Scientist: The target is the toxin Doc, from the Terrabacteria group, possibly just one domain of it: MIYYPDLDITLKIYRKVINETGGSYGIRDLGLLEAALARPRATFDGNDLYPTLFAKAAVLAESIAKNHPFIDGNKRMAVVLASIFLERNGYRCSAMQKEWVKFGVELAESKLDLNKIIQWFHLHCQPL

The starting binder is a nanobody of 112 residues: EVQLVESGGGLVQAGGSLRLSCVASGIIISTSMIAWYRQPPGNERDWVATIERSTTYYADSVKGRFTVSRDNAKNTLYLQMNSLEPEDTATYYCWDDSNKIWGQGTLVTVSS

How does it sit on the target?

Colleague: Every structure and outcome here is a prediction, with no affinity measurement behind it. Positions run sequentially along each chain, without antibody numbering.

The nanobody uses its framework as well as its CDR loops. Its W47, T50, Y57, Y58 and D60 meet the target helix carrying N115, I118, Q119 and H122. Its M33 lies against target T52, F54 and H122, with binder E52 and R53 beside the target's P51–T52 loop. In CDR3, W95 and D97 hydrogen-bond to target Y91, and K100 to the backbone of target N89. Binder Y37, W95 and W102 gather around target P127.

Scientist: What does K100Y do, in CDR3?

Colleague: Computed binding goes down sharply. Lysine's flexible chain ends in a charged amine, well suited to donating a hydrogen bond to the backbone of target N89. Tyrosine is stiffer and neutral, and may be unable to reproduce that bond. The variant has no reliable placement on the target, so its new contacts are unknown.

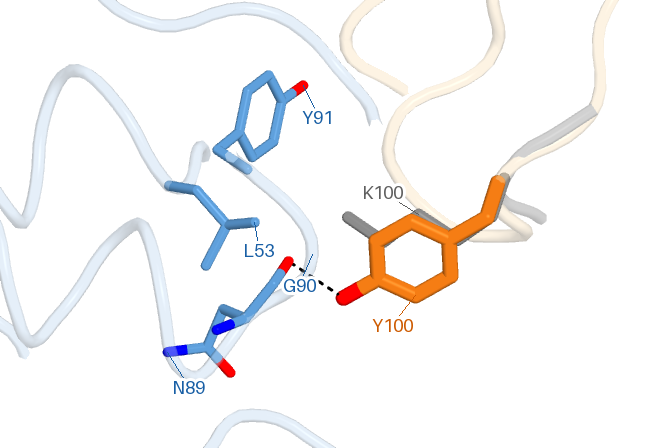
K100Y, with the old side chain in gray, the new one in orange and target L53, N89, G90 and Y91 in blue. The close-ups each come from a single predicted structure, whose polar contacts are dashed; the text follows the consensus of the predictions, so the two can differ.

Scientist: And D97S, in the same loop?

Colleague: It ranks far lower than the parent, which is still the starting design. Aspartate both rests against target Y91 and hydrogen-bonds to it. Serine is polar too, but shorter and uncharged, so it may be a poor partner for the tyrosine hydroxyl. No convincing binding arrangement emerges.

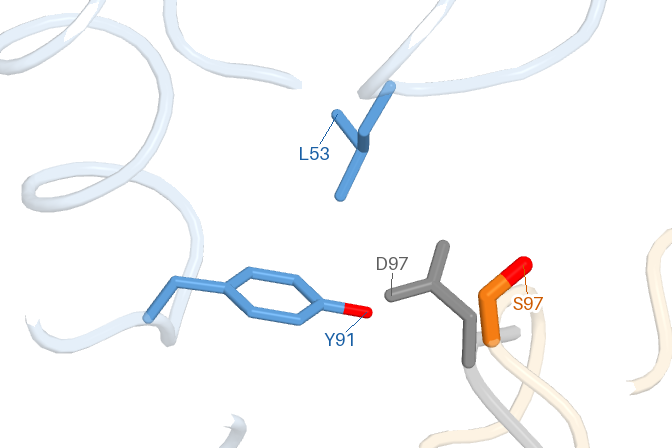
The D97S change beside target L53 and Y91.

Scientist: How does K100L fare?

Colleague: Predicted binding is greatly reduced, and where the binder sits becomes uncertain. Leucine offers hydrocarbon, as lysine's stem does, but its side chain cannot hydrogen-bond to the backbone of target N89. Together with the tyrosine result, this suggests that lysine's reach and amine tip matter more than bulk.

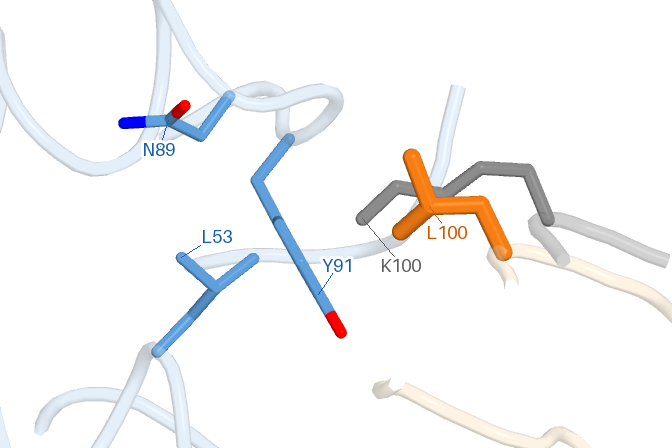
K100L, shown with target L53, N89 and Y91.

Scientist: What about D97Y?

Colleague: That variant ranks much lower. In principle, tyrosine could stack on target Y91 and offer it a hydroxyl, but the complex cannot be placed with confidence. I would infer that a large neutral ring is a poor substitute for the compact carboxylate.

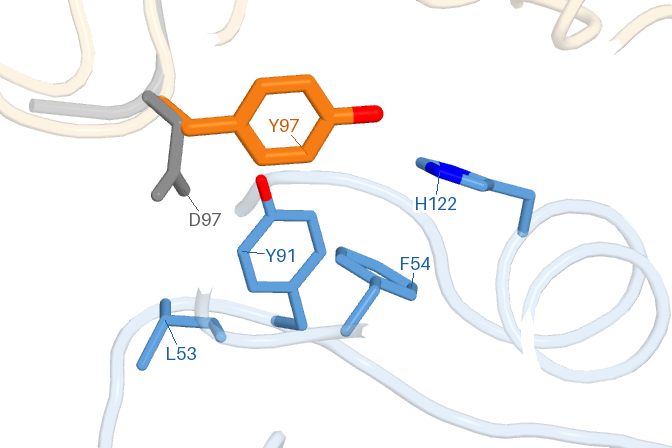
D97Y overlaid on the parent's pose, with target L53, F54, Y91 and H122.

Scientist: And with D97A?

Colleague: Computed binding drops steeply, again without a dependable structure. Alanine's methyl group is unlikely to crowd anything, and it cannot hydrogen-bond to target Y91. Excess size therefore cannot explain all the losses here, and the missing carboxylate is the likelier common cause.

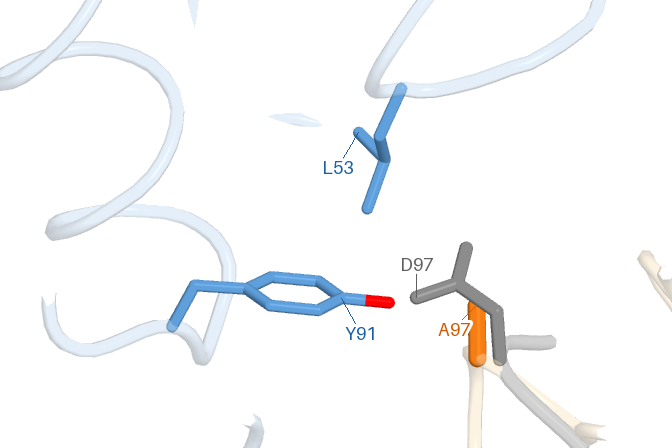
Target L53 and Y91 next to the binder's D97A change.

Scientist: What happens with A59S, in CDR2?

Colleague: Predicted binding is essentially unchanged. Neither alanine nor serine holds a steady contact with the target, so the added hydroxyl has no evident partner there. Elsewhere, a backbone hydrogen bond appears between binder R45 and target Q126, without lifting the ranking. The parent keeps A59.

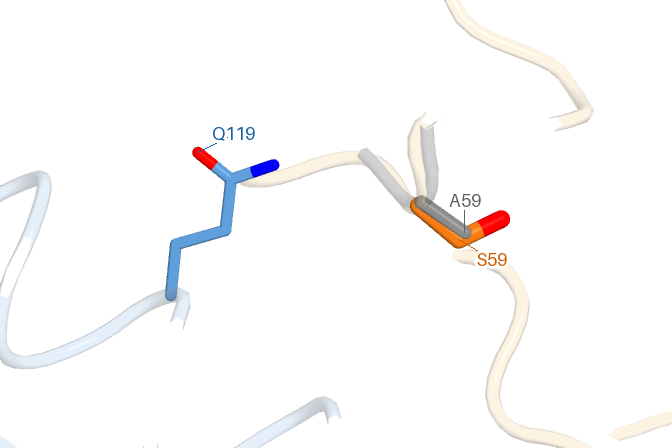
A59S, drawn with target Q119.

Scientist: What is the effect of W95G, in CDR3?

Colleague: The variant falls far below the parent in rank and has no trustworthy position on the target. Tryptophan does double duty, hydrogen-bonding to target Y91 while its broad ring covers target P127. Glycine removes both functions and makes the backbone more flexible, any of which could contribute.

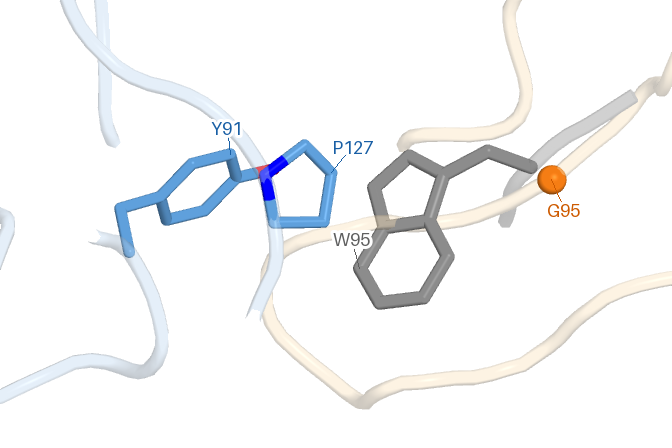
W95G superimposed on the parent's pose, alongside target Y91 and P127.

Scientist: How about Y57R, in CDR2?

Colleague: Computed binding goes down a long way. The tyrosine hydrogen-bonds to target N115 and lies against both N115 and I118. Arginine can donate hydrogen bonds, but a flexible, charged chain probably covers the nonpolar isoleucine less well than a ring does. That remains an inference, since the variant's placement is unresolved.

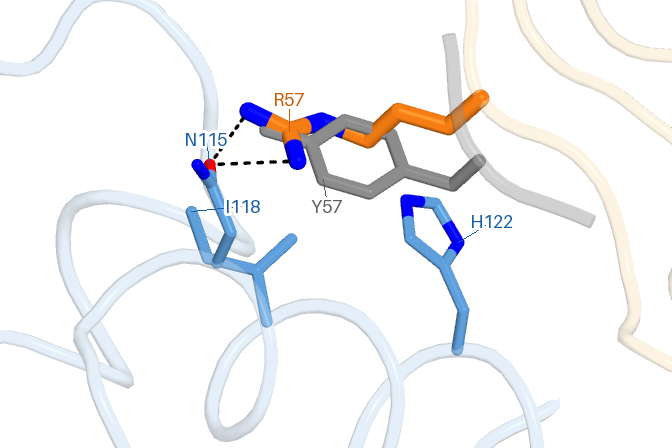
The Y57R change with target N115, I118 and H122.

Scientist: And Y57F?

Colleague: This one ranks higher. Phenylalanine gives up the hydrogen bond to target N115, yet still lies against N115 and I118, and now also touches Q119 and H122. The ring seems to be what this helix needs, and without the hydroxyl it may settle more closely against the surface. The Y57F variant becomes the parent.

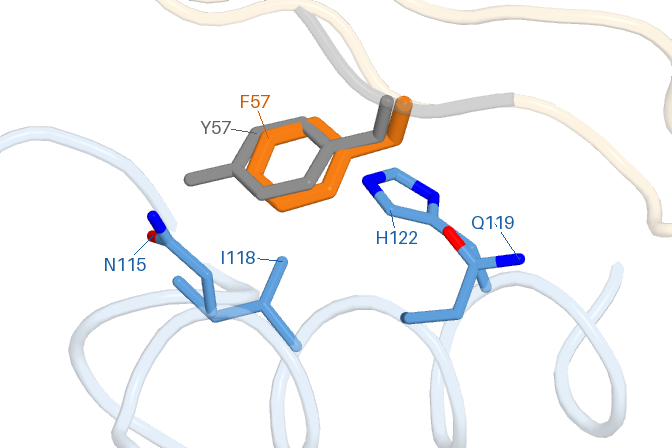
Y57F beside target N115, I118, Q119 and H122.

Scientist: On that parent, what does D97G do?

Colleague: Predicted binding is heavily reduced. Glycine makes no lasting contact with the target, so the interactions with target Y91 are gone. Binder K100 also loses its hydrogen bond to the backbone of target N89. Aspartate may therefore help hold CDR3 in shape as well as engaging Y91, which would fit the losses with serine, tyrosine and alanine.

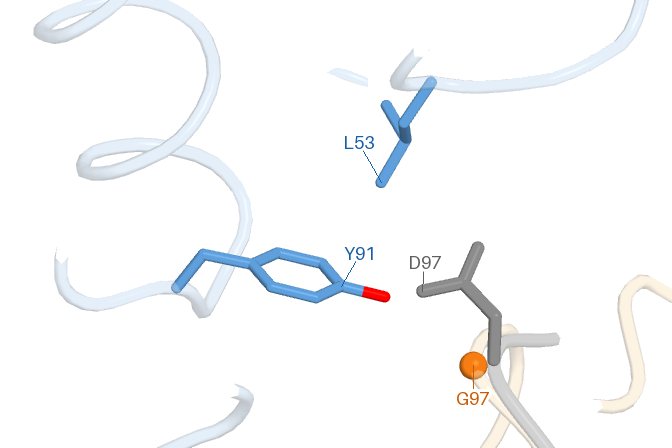
D97G, shown near target L53 and Y91.

Scientist: What comes of E52F, in the binder's CDR2?

Colleague: Computed binding goes up. Glutamate touches target T52 and hydrogen-bonds to it, whereas phenylalanine drops that bond and spreads across target P51 and T52. Binder R53, meanwhile, loses its contact with P51. Proline's ring and threonine's methyl group offer nonpolar surface, which plausibly suits an aromatic ring better than a charge. E52F joins Y57F in the parent.

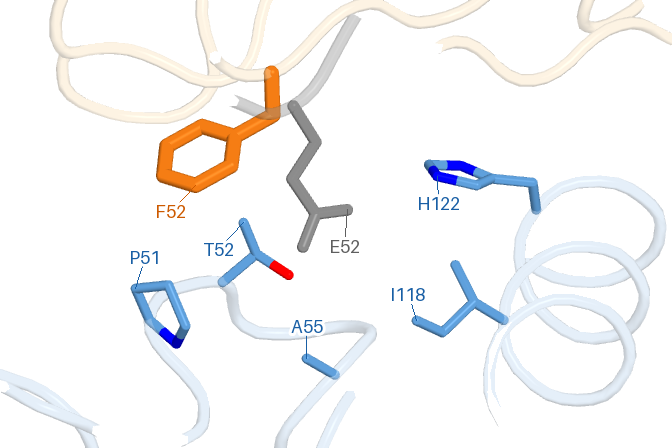
The binder's E52F change among target P51, T52, A55, I118 and H122.

Scientist: And I34M, in CDR1?

Colleague: Predicted binding is improved, and the change is carried forward with Y57F and E52F. The contacts do not explain it, because neither isoleucine nor methionine steadily touches the target. This position usually points into a nanobody's core, so a subtle effect on the neighboring binder M33 is conceivable, but speculative.

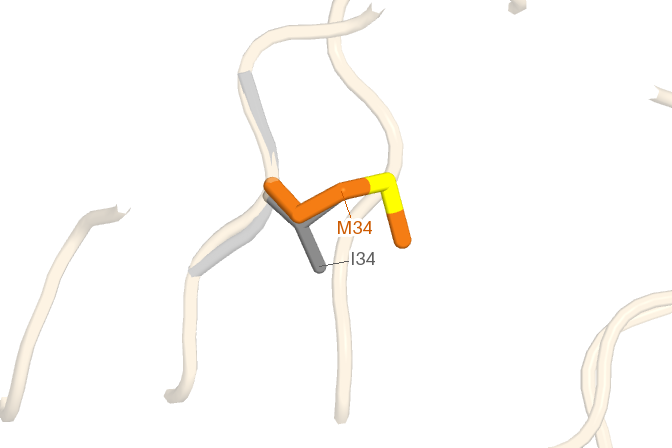
The I34M change, with no target residue near enough to draw.

Scientist: What about S54D, in the binder's CDR2?

Colleague: It ranks about level with the parent. Neither serine nor aspartate has a persistent target contact, and the new negative charge probably just faces solvent. The parent retains S54.

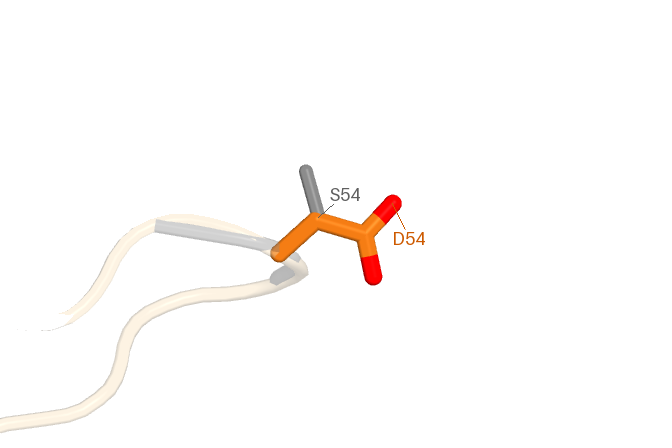
S54D on the binder, with no target residue close enough to show.

Scientist: How does the binder's F52G turn out?

Colleague: It ranks far lower, so F52 stays. Phenylalanine covers target P51 and T52, while glycine only grazes T52. This suggests that the gain from E52F takes more than removing a charge: the ring's own contact with the loop seems to count, though glycine's flexibility could also hurt.

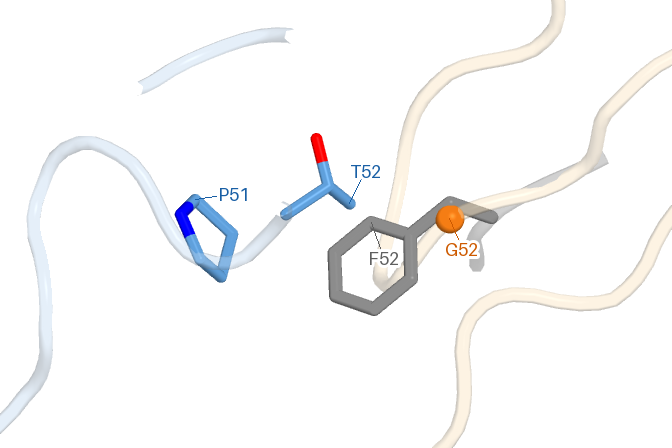
The binder's F52G change opposite target P51 and T52.

Scientist: What does W95Y give?

Colleague: A large fall in computed binding, with no well-defined complex. Tyrosine is aromatic and can hydrogen-bond, but its ring is smaller and its donor sits in a different place. Considering glycine too, I would infer that tryptophan's particular shape lets it reach target Y91 and cover P127 at once.

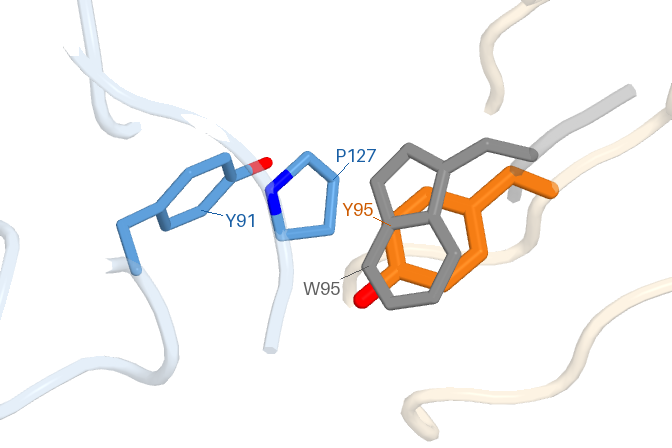
W95Y, drawn with target Y91 and P127.

Scientist: And T50I, in CDR2?

Colleague: Predicted binding is strongly reduced. Threonine sits against target H122, which binder M33, W47 and F57 also touch. Isoleucine replaces the hydroxyl with a larger nonpolar branch that may not fit such close quarters. With no reliable structure for the variant, crowding cannot be separated from loss of polarity. T50 stays.

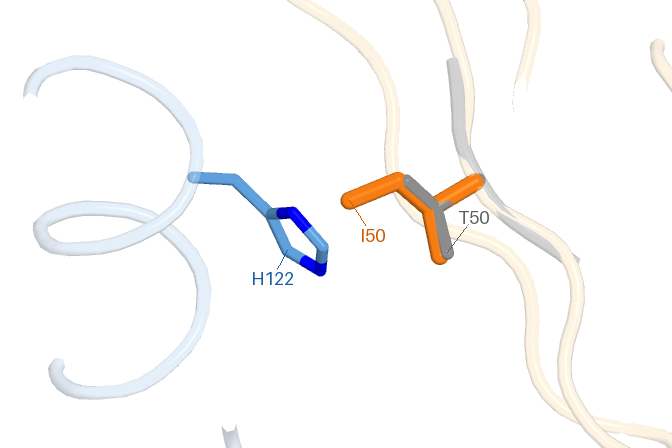
T50I laid over the parent's pose, next to target H122.

Scientist: Which design comes out best overall?

Colleague: The one carrying I34M, E52F and Y57F, which ranks far higher than the start: EVQLVESGGGLVQAGGSLRLSCVASGIIISTSMMAWYRQPPGNERDWVATIFRSTTFYADSVKGRFTVSRDNAKNTLYLQMNSLEPEDTATYYCWDDSNKIWGQGTLVTVSS

Its interface is predicted with confidence. Binder F52 covers target P51 and T52, F57 lies against N115, I118 and H122, and the CDR3 contacts are preserved. Framework R45 now hydrogen-bonds to target Q126 and the backbone of P127, and Y37 also reaches Q126, while binder D60 no longer bonds to Q119. These shifts cannot be assigned to any single change.

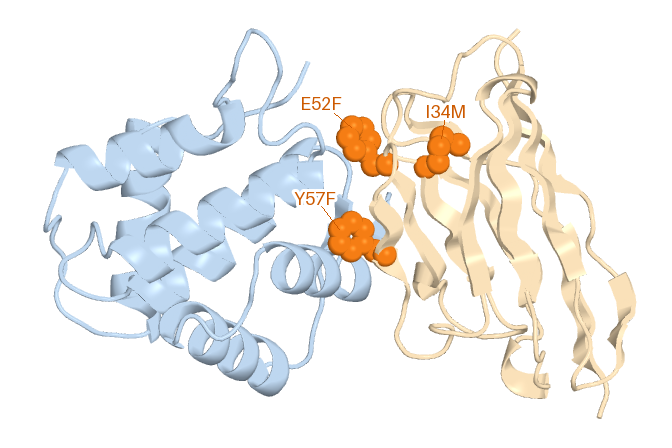
The whole final complex, with the target in pale blue, the binder in pale orange and the side chains that differ from the start as orange spheres.

Scientist: So what does this target want from a binder?

Colleague: The predictions favor phenylalanine at binder positions 52 and 57, against the target's P51–T52 loop and the helix around I118, even at the cost of hydrogen bonds. In CDR3 they favor keeping the original chemistry: tryptophan at 95 for target Y91 and P127, aspartate at 97 for Y91, and lysine at 100 for the N89 backbone. They also prefer the small, polar threonine at 50 beside target H122, and methionine at 34 for reasons that are unclear.

Binder M33, Y37, R45, W47, Y58 and W102 complete the predicted interface, though no variant tests them. The changes at binder 54 and 59 make little difference. The predictions argue against glycine at 52, arginine at 57, isoleucine at 50 and every replacement tried at 95, 97 and 100, including those that look chemically similar.